The target is the rRNA biogenesis protein Rrp5 from Bacillota, possibly a single domain of it: MKATLQVARDLRKLADSIEALAKEQQVDGAEVVTKNKKPSFKEVRGALAALSQSGKQKEVKELITGFGAKKLSDIPEDKYAEILEKAGEI

The starting binder is a nanobody of 120 residues: DVQLVESGGGLVQPGGSLRLSCAASGDISFVLRMGWYRQAPGKQRELVATIGVTGKTNYADSVKGRFTISRDNAKNTVYLQMNSLRPEDTAVYYCNARVLTHYGKLQDYWGQGTLVTVSS

The site spans helical target residues from Lys42 to Leu51 and from Ala81 to Glu89, along with a loop from Val32 to Pro39. Numbering is sequential along each chain, with no antibody scheme applied. All structures and changes in binding here are computed, and none has been checked by measurement.

What do V53Y in CDR2 and R98L in CDR3 do to the starting design? Predicted binding is weaker. Tyr53 reaches target Pro39 but stops packing against Glu85, and Leu98 cannot make arginine's hydrogen bond to the backbone of target Gly88. Binder Phe30 also loses Pro39, perhaps displaced by the new ring.

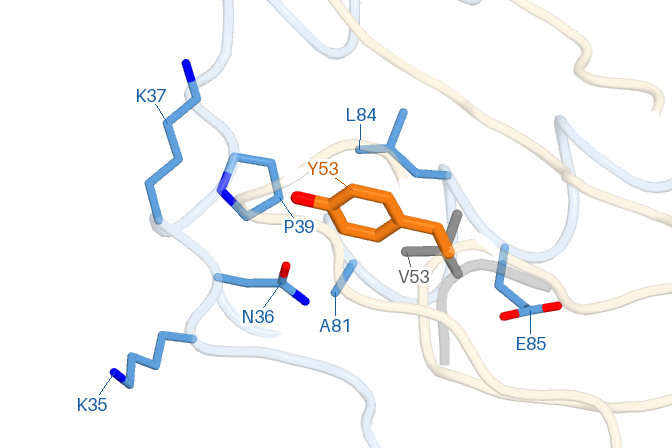
V53Y near target Pro39, Ala81, Leu84 and Glu85, with the old side chain gray, the new one orange and the target blue. In every panel, a dashed line is a polar contact in that particular model; the discussion ignores those that don't recur across predictions.

How about R33H in CDR1 with V53F? Predicted affinity falls sharply. His33 keeps the hydrogen bond to target Gly88, while Phe53 trades packing on Leu84 and Glu85 for Lys37 and Pro39. The ring may be too large for valine's place on the helix, and new binder contacts with target Val32 do not compensate.

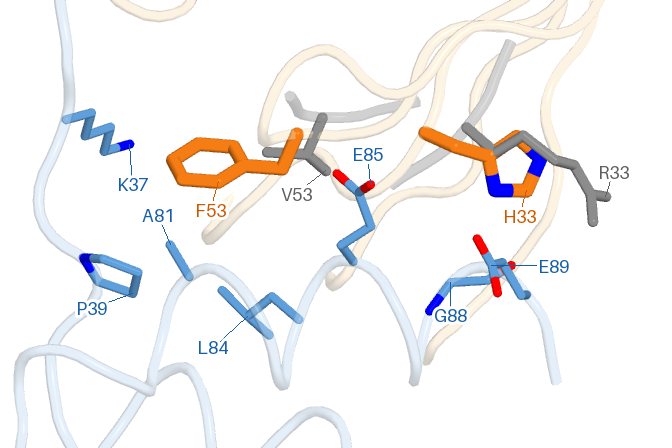
V53F and R33H with target Lys37, Pro39, Leu84 and Gly88.

And V53T with G55S, both in CDR2? The variant ranks worse. Thr53 keeps valine's contacts and Ser55 only grazes the target, so the contacts offer no explanation. A hydroxyl beside target Ala81 and Leu84 may be costly to bury.

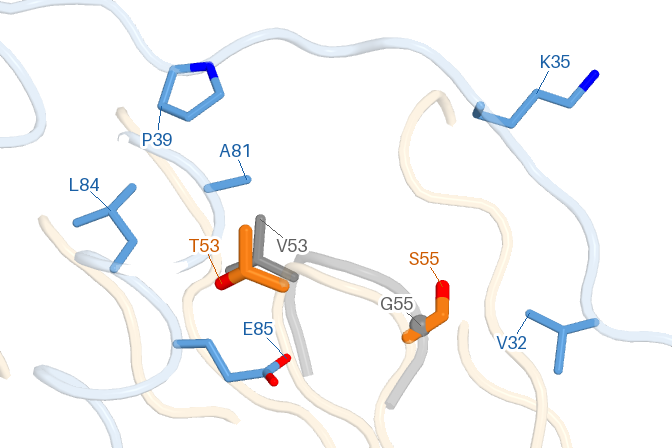
V53T and G55S near target Val32, Ala81, Leu84 and Glu85.

What follows from F30Y in CDR1 and K56T in CDR2? The pair outperforms the start in silico and becomes the running best. Tyr30 still packs against target Lys37, Pro39, Glu43 and Leu84, and adds a hydrogen bond to the Lys37 backbone, as its hydroxyl allows. Thr56 gives up a salt bridge with target Glu89 and hydrogen-bonds to Glu85. The pose shifts too, and neither substitution can take sole credit.

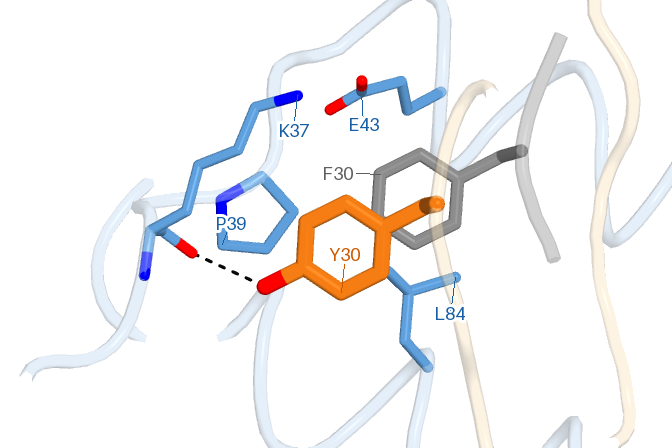
F30Y among target Lys37, Pro39, Glu43 and Leu84.

On this new background, what about G55N with L106T in CDR3? Predicted binding is far weaker, and the complex cannot be modelled with confidence. Binder Gly55 only brushes the target, but Leu106 rests against target Leu51, a hydrophobic contact that a shorter, polar threonine would probably serve poorly.

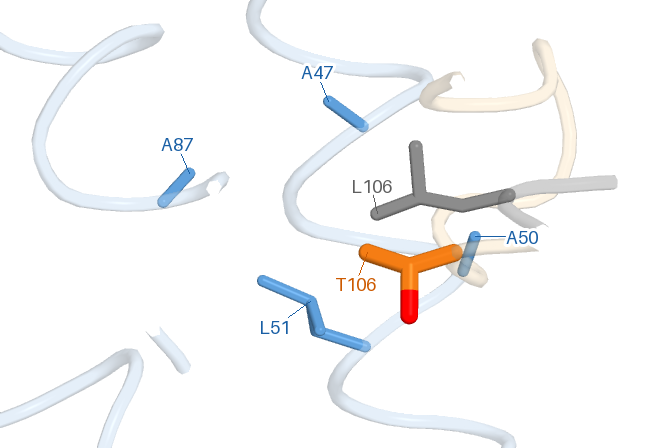
L106T overlaid on the earlier pose, near target Ala47, Ala50 and Leu51.

Where do Y30N and G52A lead? The variant ranks much worse, again without a reliable pose. Asparagine lacks the broad ring that Tyr30 lays between the target's loop and helices. Alanine at binder position 52, in CDR2, may also crowd a spot close to target Glu85.

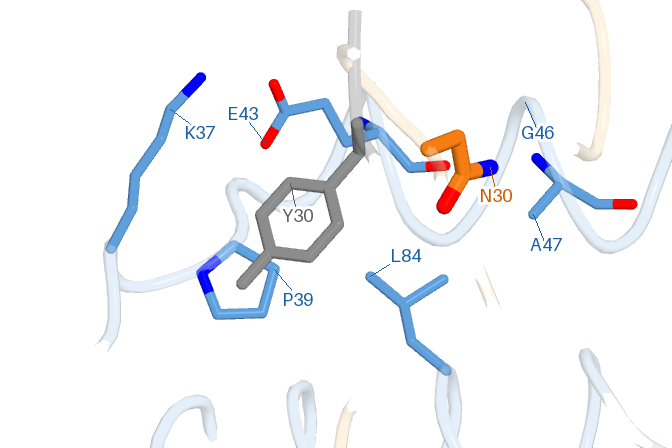
Y30N overlaid on the earlier pose, near target Lys37, Pro39, Glu43 and Leu84.

What happens with V53N and T54K? Predicted affinity drops. In a shifted pose, Asn53 adds hydrogen bonds to the target, as do the backbones of binder Gly55 and Thr56. Yet Asn53 stops packing on target Ala81, and Lys54 loses threonine's side-chain hydrogen bond to Glu85. Extra polar contacts, it seems, need not repay the loss of a close fit.

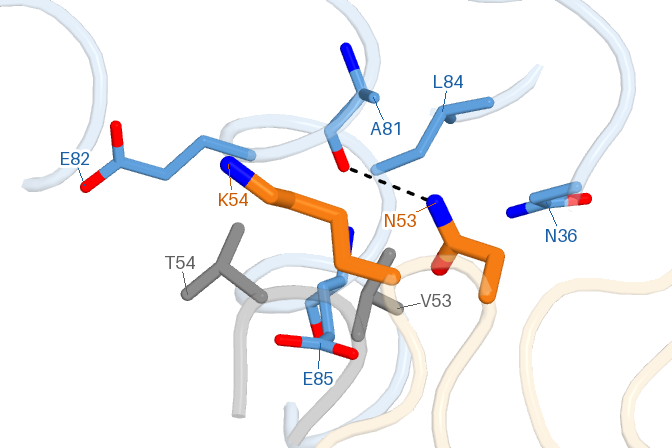
V53N and T54K with target Asn36, Ala81, Glu82 and Glu85.

How do R33K and T54Y fare? They underperform badly in silico. Lys33 exchanges a hydrogen bond to target Gly88 for a salt bridge with Glu89. Tyr54 loses both packing and the side-chain hydrogen bond at target Glu85, and as the pose moves, binder Val53 comes away from Ala81 and Leu84. A bulky ring may be prying CDR2 off the helix.

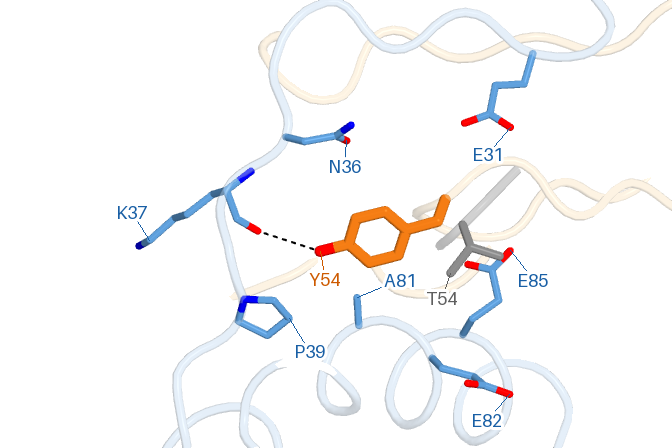
T54Y near target Asn36, Ala81, Glu82 and Glu85.

What about Y30I with V31I, neighbors in CDR1? Predicted binding is much weaker. Ile30 keeps target Pro39 and Glu43 but loses Lys37 and Leu84, suggesting it is too short to span the site. The pose shifts, and binder Ser29 loses its hydrogen bonds to target Lys37 and Glu43. Position 31 has no lasting contact with either side chain.

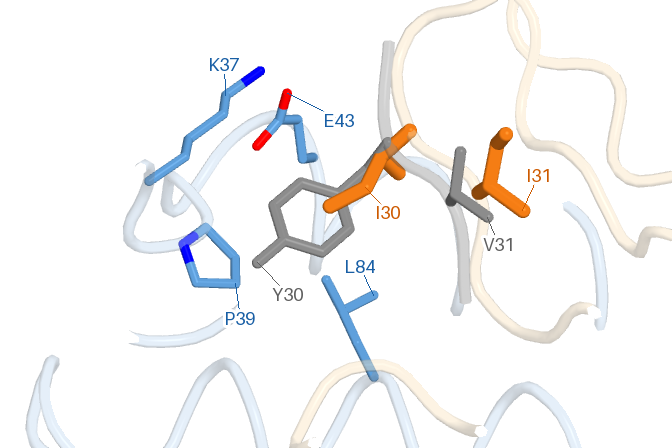
Y30I and V31I, with target Lys37, Pro39, Glu43 and Leu84.

And if Y30I is paired with L32G? The variant ranks far worse, and no dependable pose emerges. Besides removing the tyrosine, it deletes the leucine side chain that covers target Leu84, Ala87 and Gly88. That plausibly strips CDR1 of much of its hydrophobic hold.

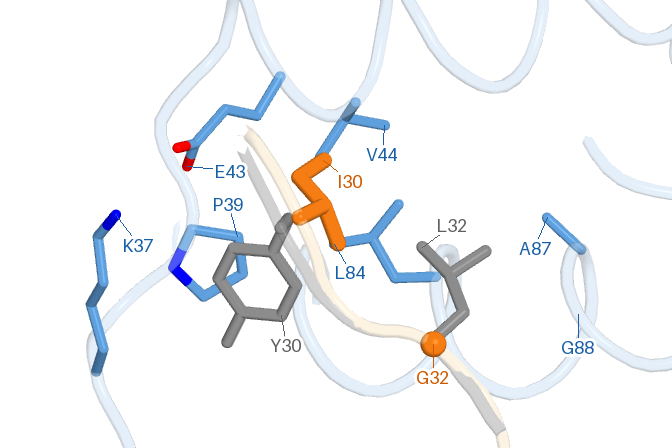
Y30I and L32G overlaid on the earlier pose, near target Pro39, Leu84, Ala87 and Gly88.

What does R33K do alongside G104F in CDR3? Predicted affinity rises, and both substitutions join the running best. Lys33 packs against target Glu89 and forms a salt bridge with it. Phe104 lies on target Lys42 and Gly46, where a missing side chain leaves helix surface open to a flat ring. R33K has now appeared with opposite outcomes, which casts suspicion on its earlier partner, T54Y, without isolating its own effect.

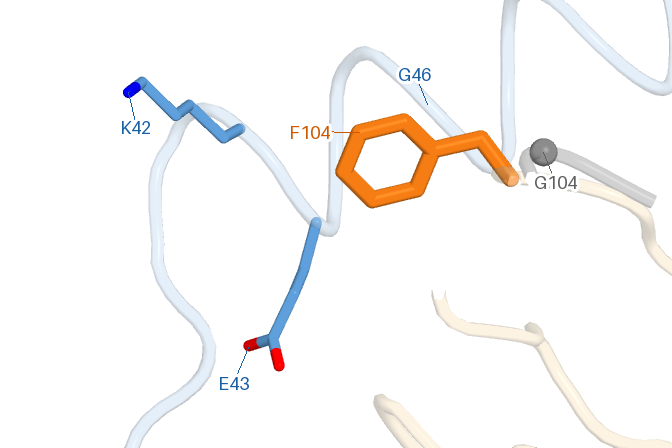
G104F beside target Lys42, Glu43 and Gly46.

Now what of Y30R with R98F? Predicted binding is far weaker, with the binder's placement uncertain. Phenylalanine cannot supply Arg98's hydrogen bond to the backbone of target Gly88, and a flexible, charged arginine is probably a poor stand-in for the Tyr30 ring.

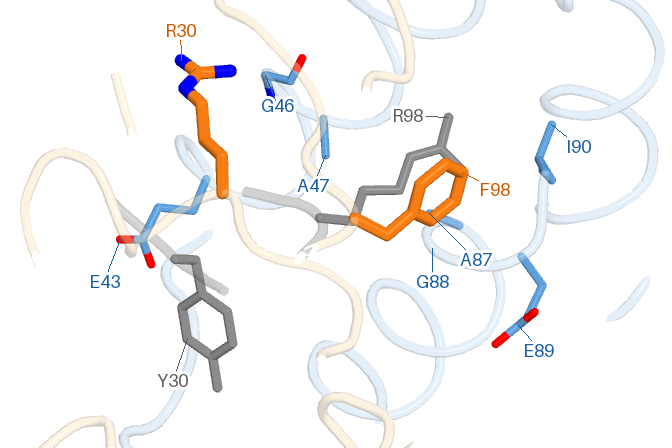
Y30R and R98F overlaid on the earlier pose, near target Glu43, Gly88 and Glu89.

How do F104Y and L106A, both in CDR3, compare? They rank much worse and yield no trustworthy pose. Alanine probably falls short of target Leu51, while tyrosine adds a hydroxyl to the ring that sits on Lys42 and Gly46. Either could be responsible.

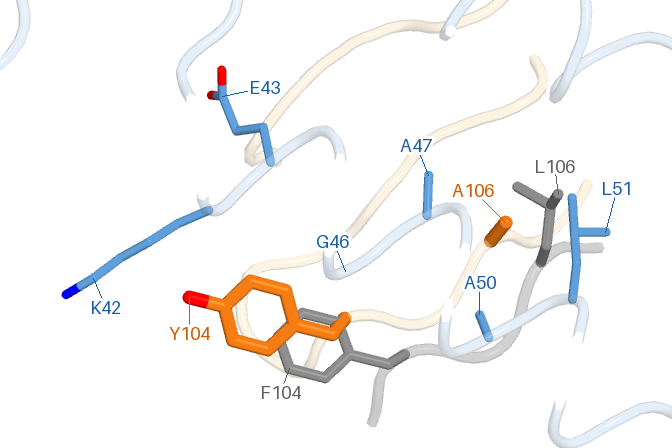
F104Y and L106A with target Lys42, Gly46 and Leu51.

What if Y30R comes with G55K? The variant underperforms in silico. Arg30 keeps the hydrogen bond to the target Lys37 backbone and gains a salt bridge with Glu43, but no longer packs on Lys37 or Leu84. Binder Val53 loses Leu84 too, and Lys55 scarcely meets the target. Packing appears to matter more here than charge pairing.

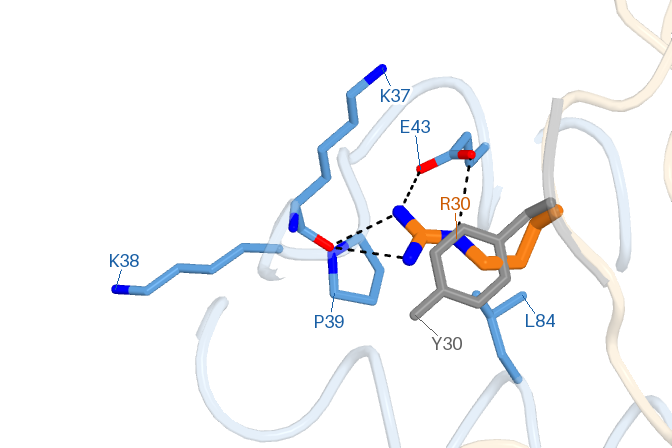
Y30R, with the old binder overlaid on the new pose, near target Lys37, Glu43 and Leu84.

What comes of L32F with F104Y? Predicted affinity falls steeply, and the pose is unresolved. Phenylalanine may be too bulky for leucine's seat on target Leu84, Ala87 and Gly88. F104Y is again in a variant without a reliable pose, but is never tested alone.

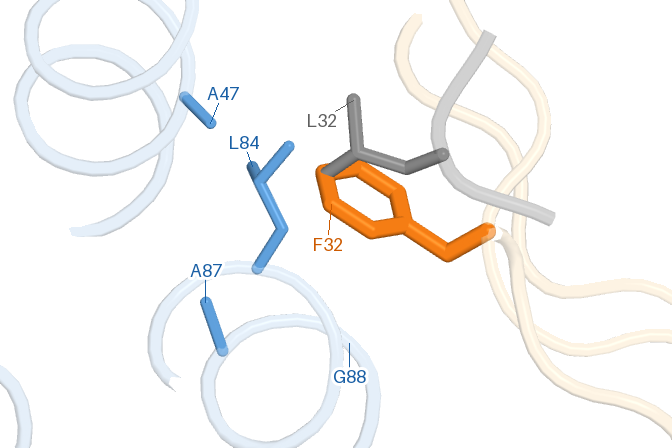
L32F near target Ala47, Leu84, Ala87 and Gly88.

And V53Y together with T56K? The pair ranks far worse. Lys56 recovers its salt bridge with target Glu89, but binder Lys33 loses its own, as though the two compete. Tyr53 again gives up packing on target Glu85, and binder Tyr30 swaps its hydrogen bond to Lys37 for one to Glu43.

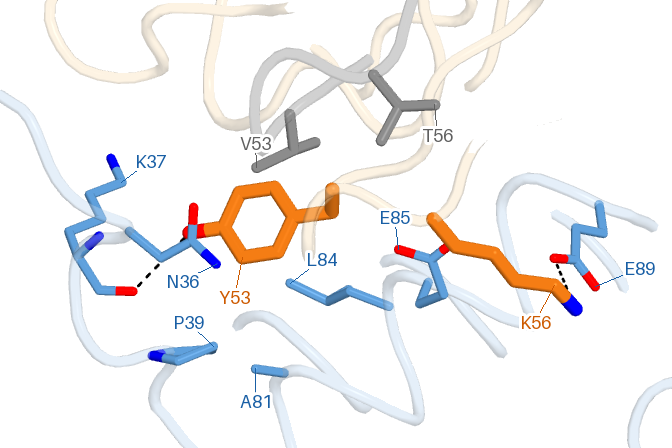
V53Y and T56K with target Asn36, Leu84, Glu85 and Glu89.

What do V31I and Y103S, in CDR1 and CDR3, bring? Predicted binding is stronger, and both are carried forward. Neither position touches the target consistently, before or after. A backbone hydrogen bond appears between binder framework Arg71 and target Val33, but the contacts do not show how the substitutions cause it. The effect may be indirect, through loop shape.

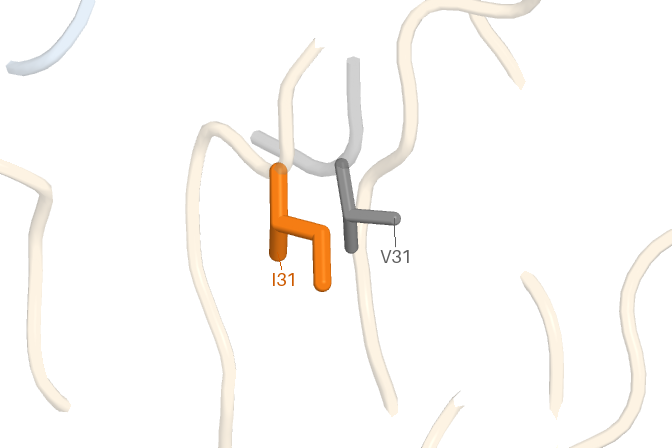
V31I, with no target residue close enough to be drawn.

That variant is the overall best. It carries F30Y, V31I, R33K, K56T, Y103S and G104F, has a confidently modelled interface, and ranks far better than the start: DVQLVESGGGLVQPGGSLRLSCAASGDISYILKMGWYRQAPGKQRELVATIGVTGTTNYADSVKGRFTISRDNAKNTVYLQMNSLRPEDTAVYYCNARVLTHSFKLQDYWGQGTLVTVSS

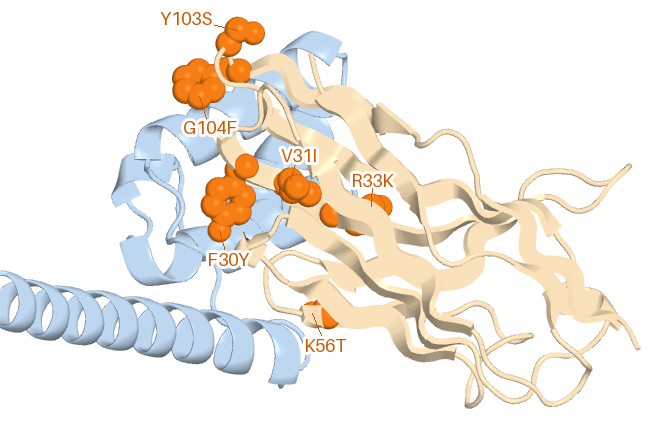
The final complex, with the target pale blue, the binder pale orange and the changed side chains as orange spheres.

So what does this target want? Substitutions come in pairs, so each preference is an inference. In CDR1, the predictions favor tyrosine at 30, bridging the target's loop and Leu84 while hydrogen-bonding to the Lys37 backbone. They favor leucine at 32, against target Leu84, Ala87 and Gly88, and accept lysine at 33, paired with Glu89.

In CDR2 they favor compact side chains: valine at 53 against target Ala81 and Leu84, and threonines at 54 and 56 hydrogen-bonding to Glu85. In CDR3 they favor Arg98 at the backbone of target Gly88, Phe104 over Gly46, and Leu106 against Leu51. Binder Leu100 and framework residues Ser70, Arg71 and Asn73 also make contact, but are never varied.

The predictions argue against aromatic or polar replacements for Val53, bulk at 54, replacing Gly52 or Gly55, shrinking the side chains at 30, 32 or 106, and trading close packing for an extra charge or hydrogen bond.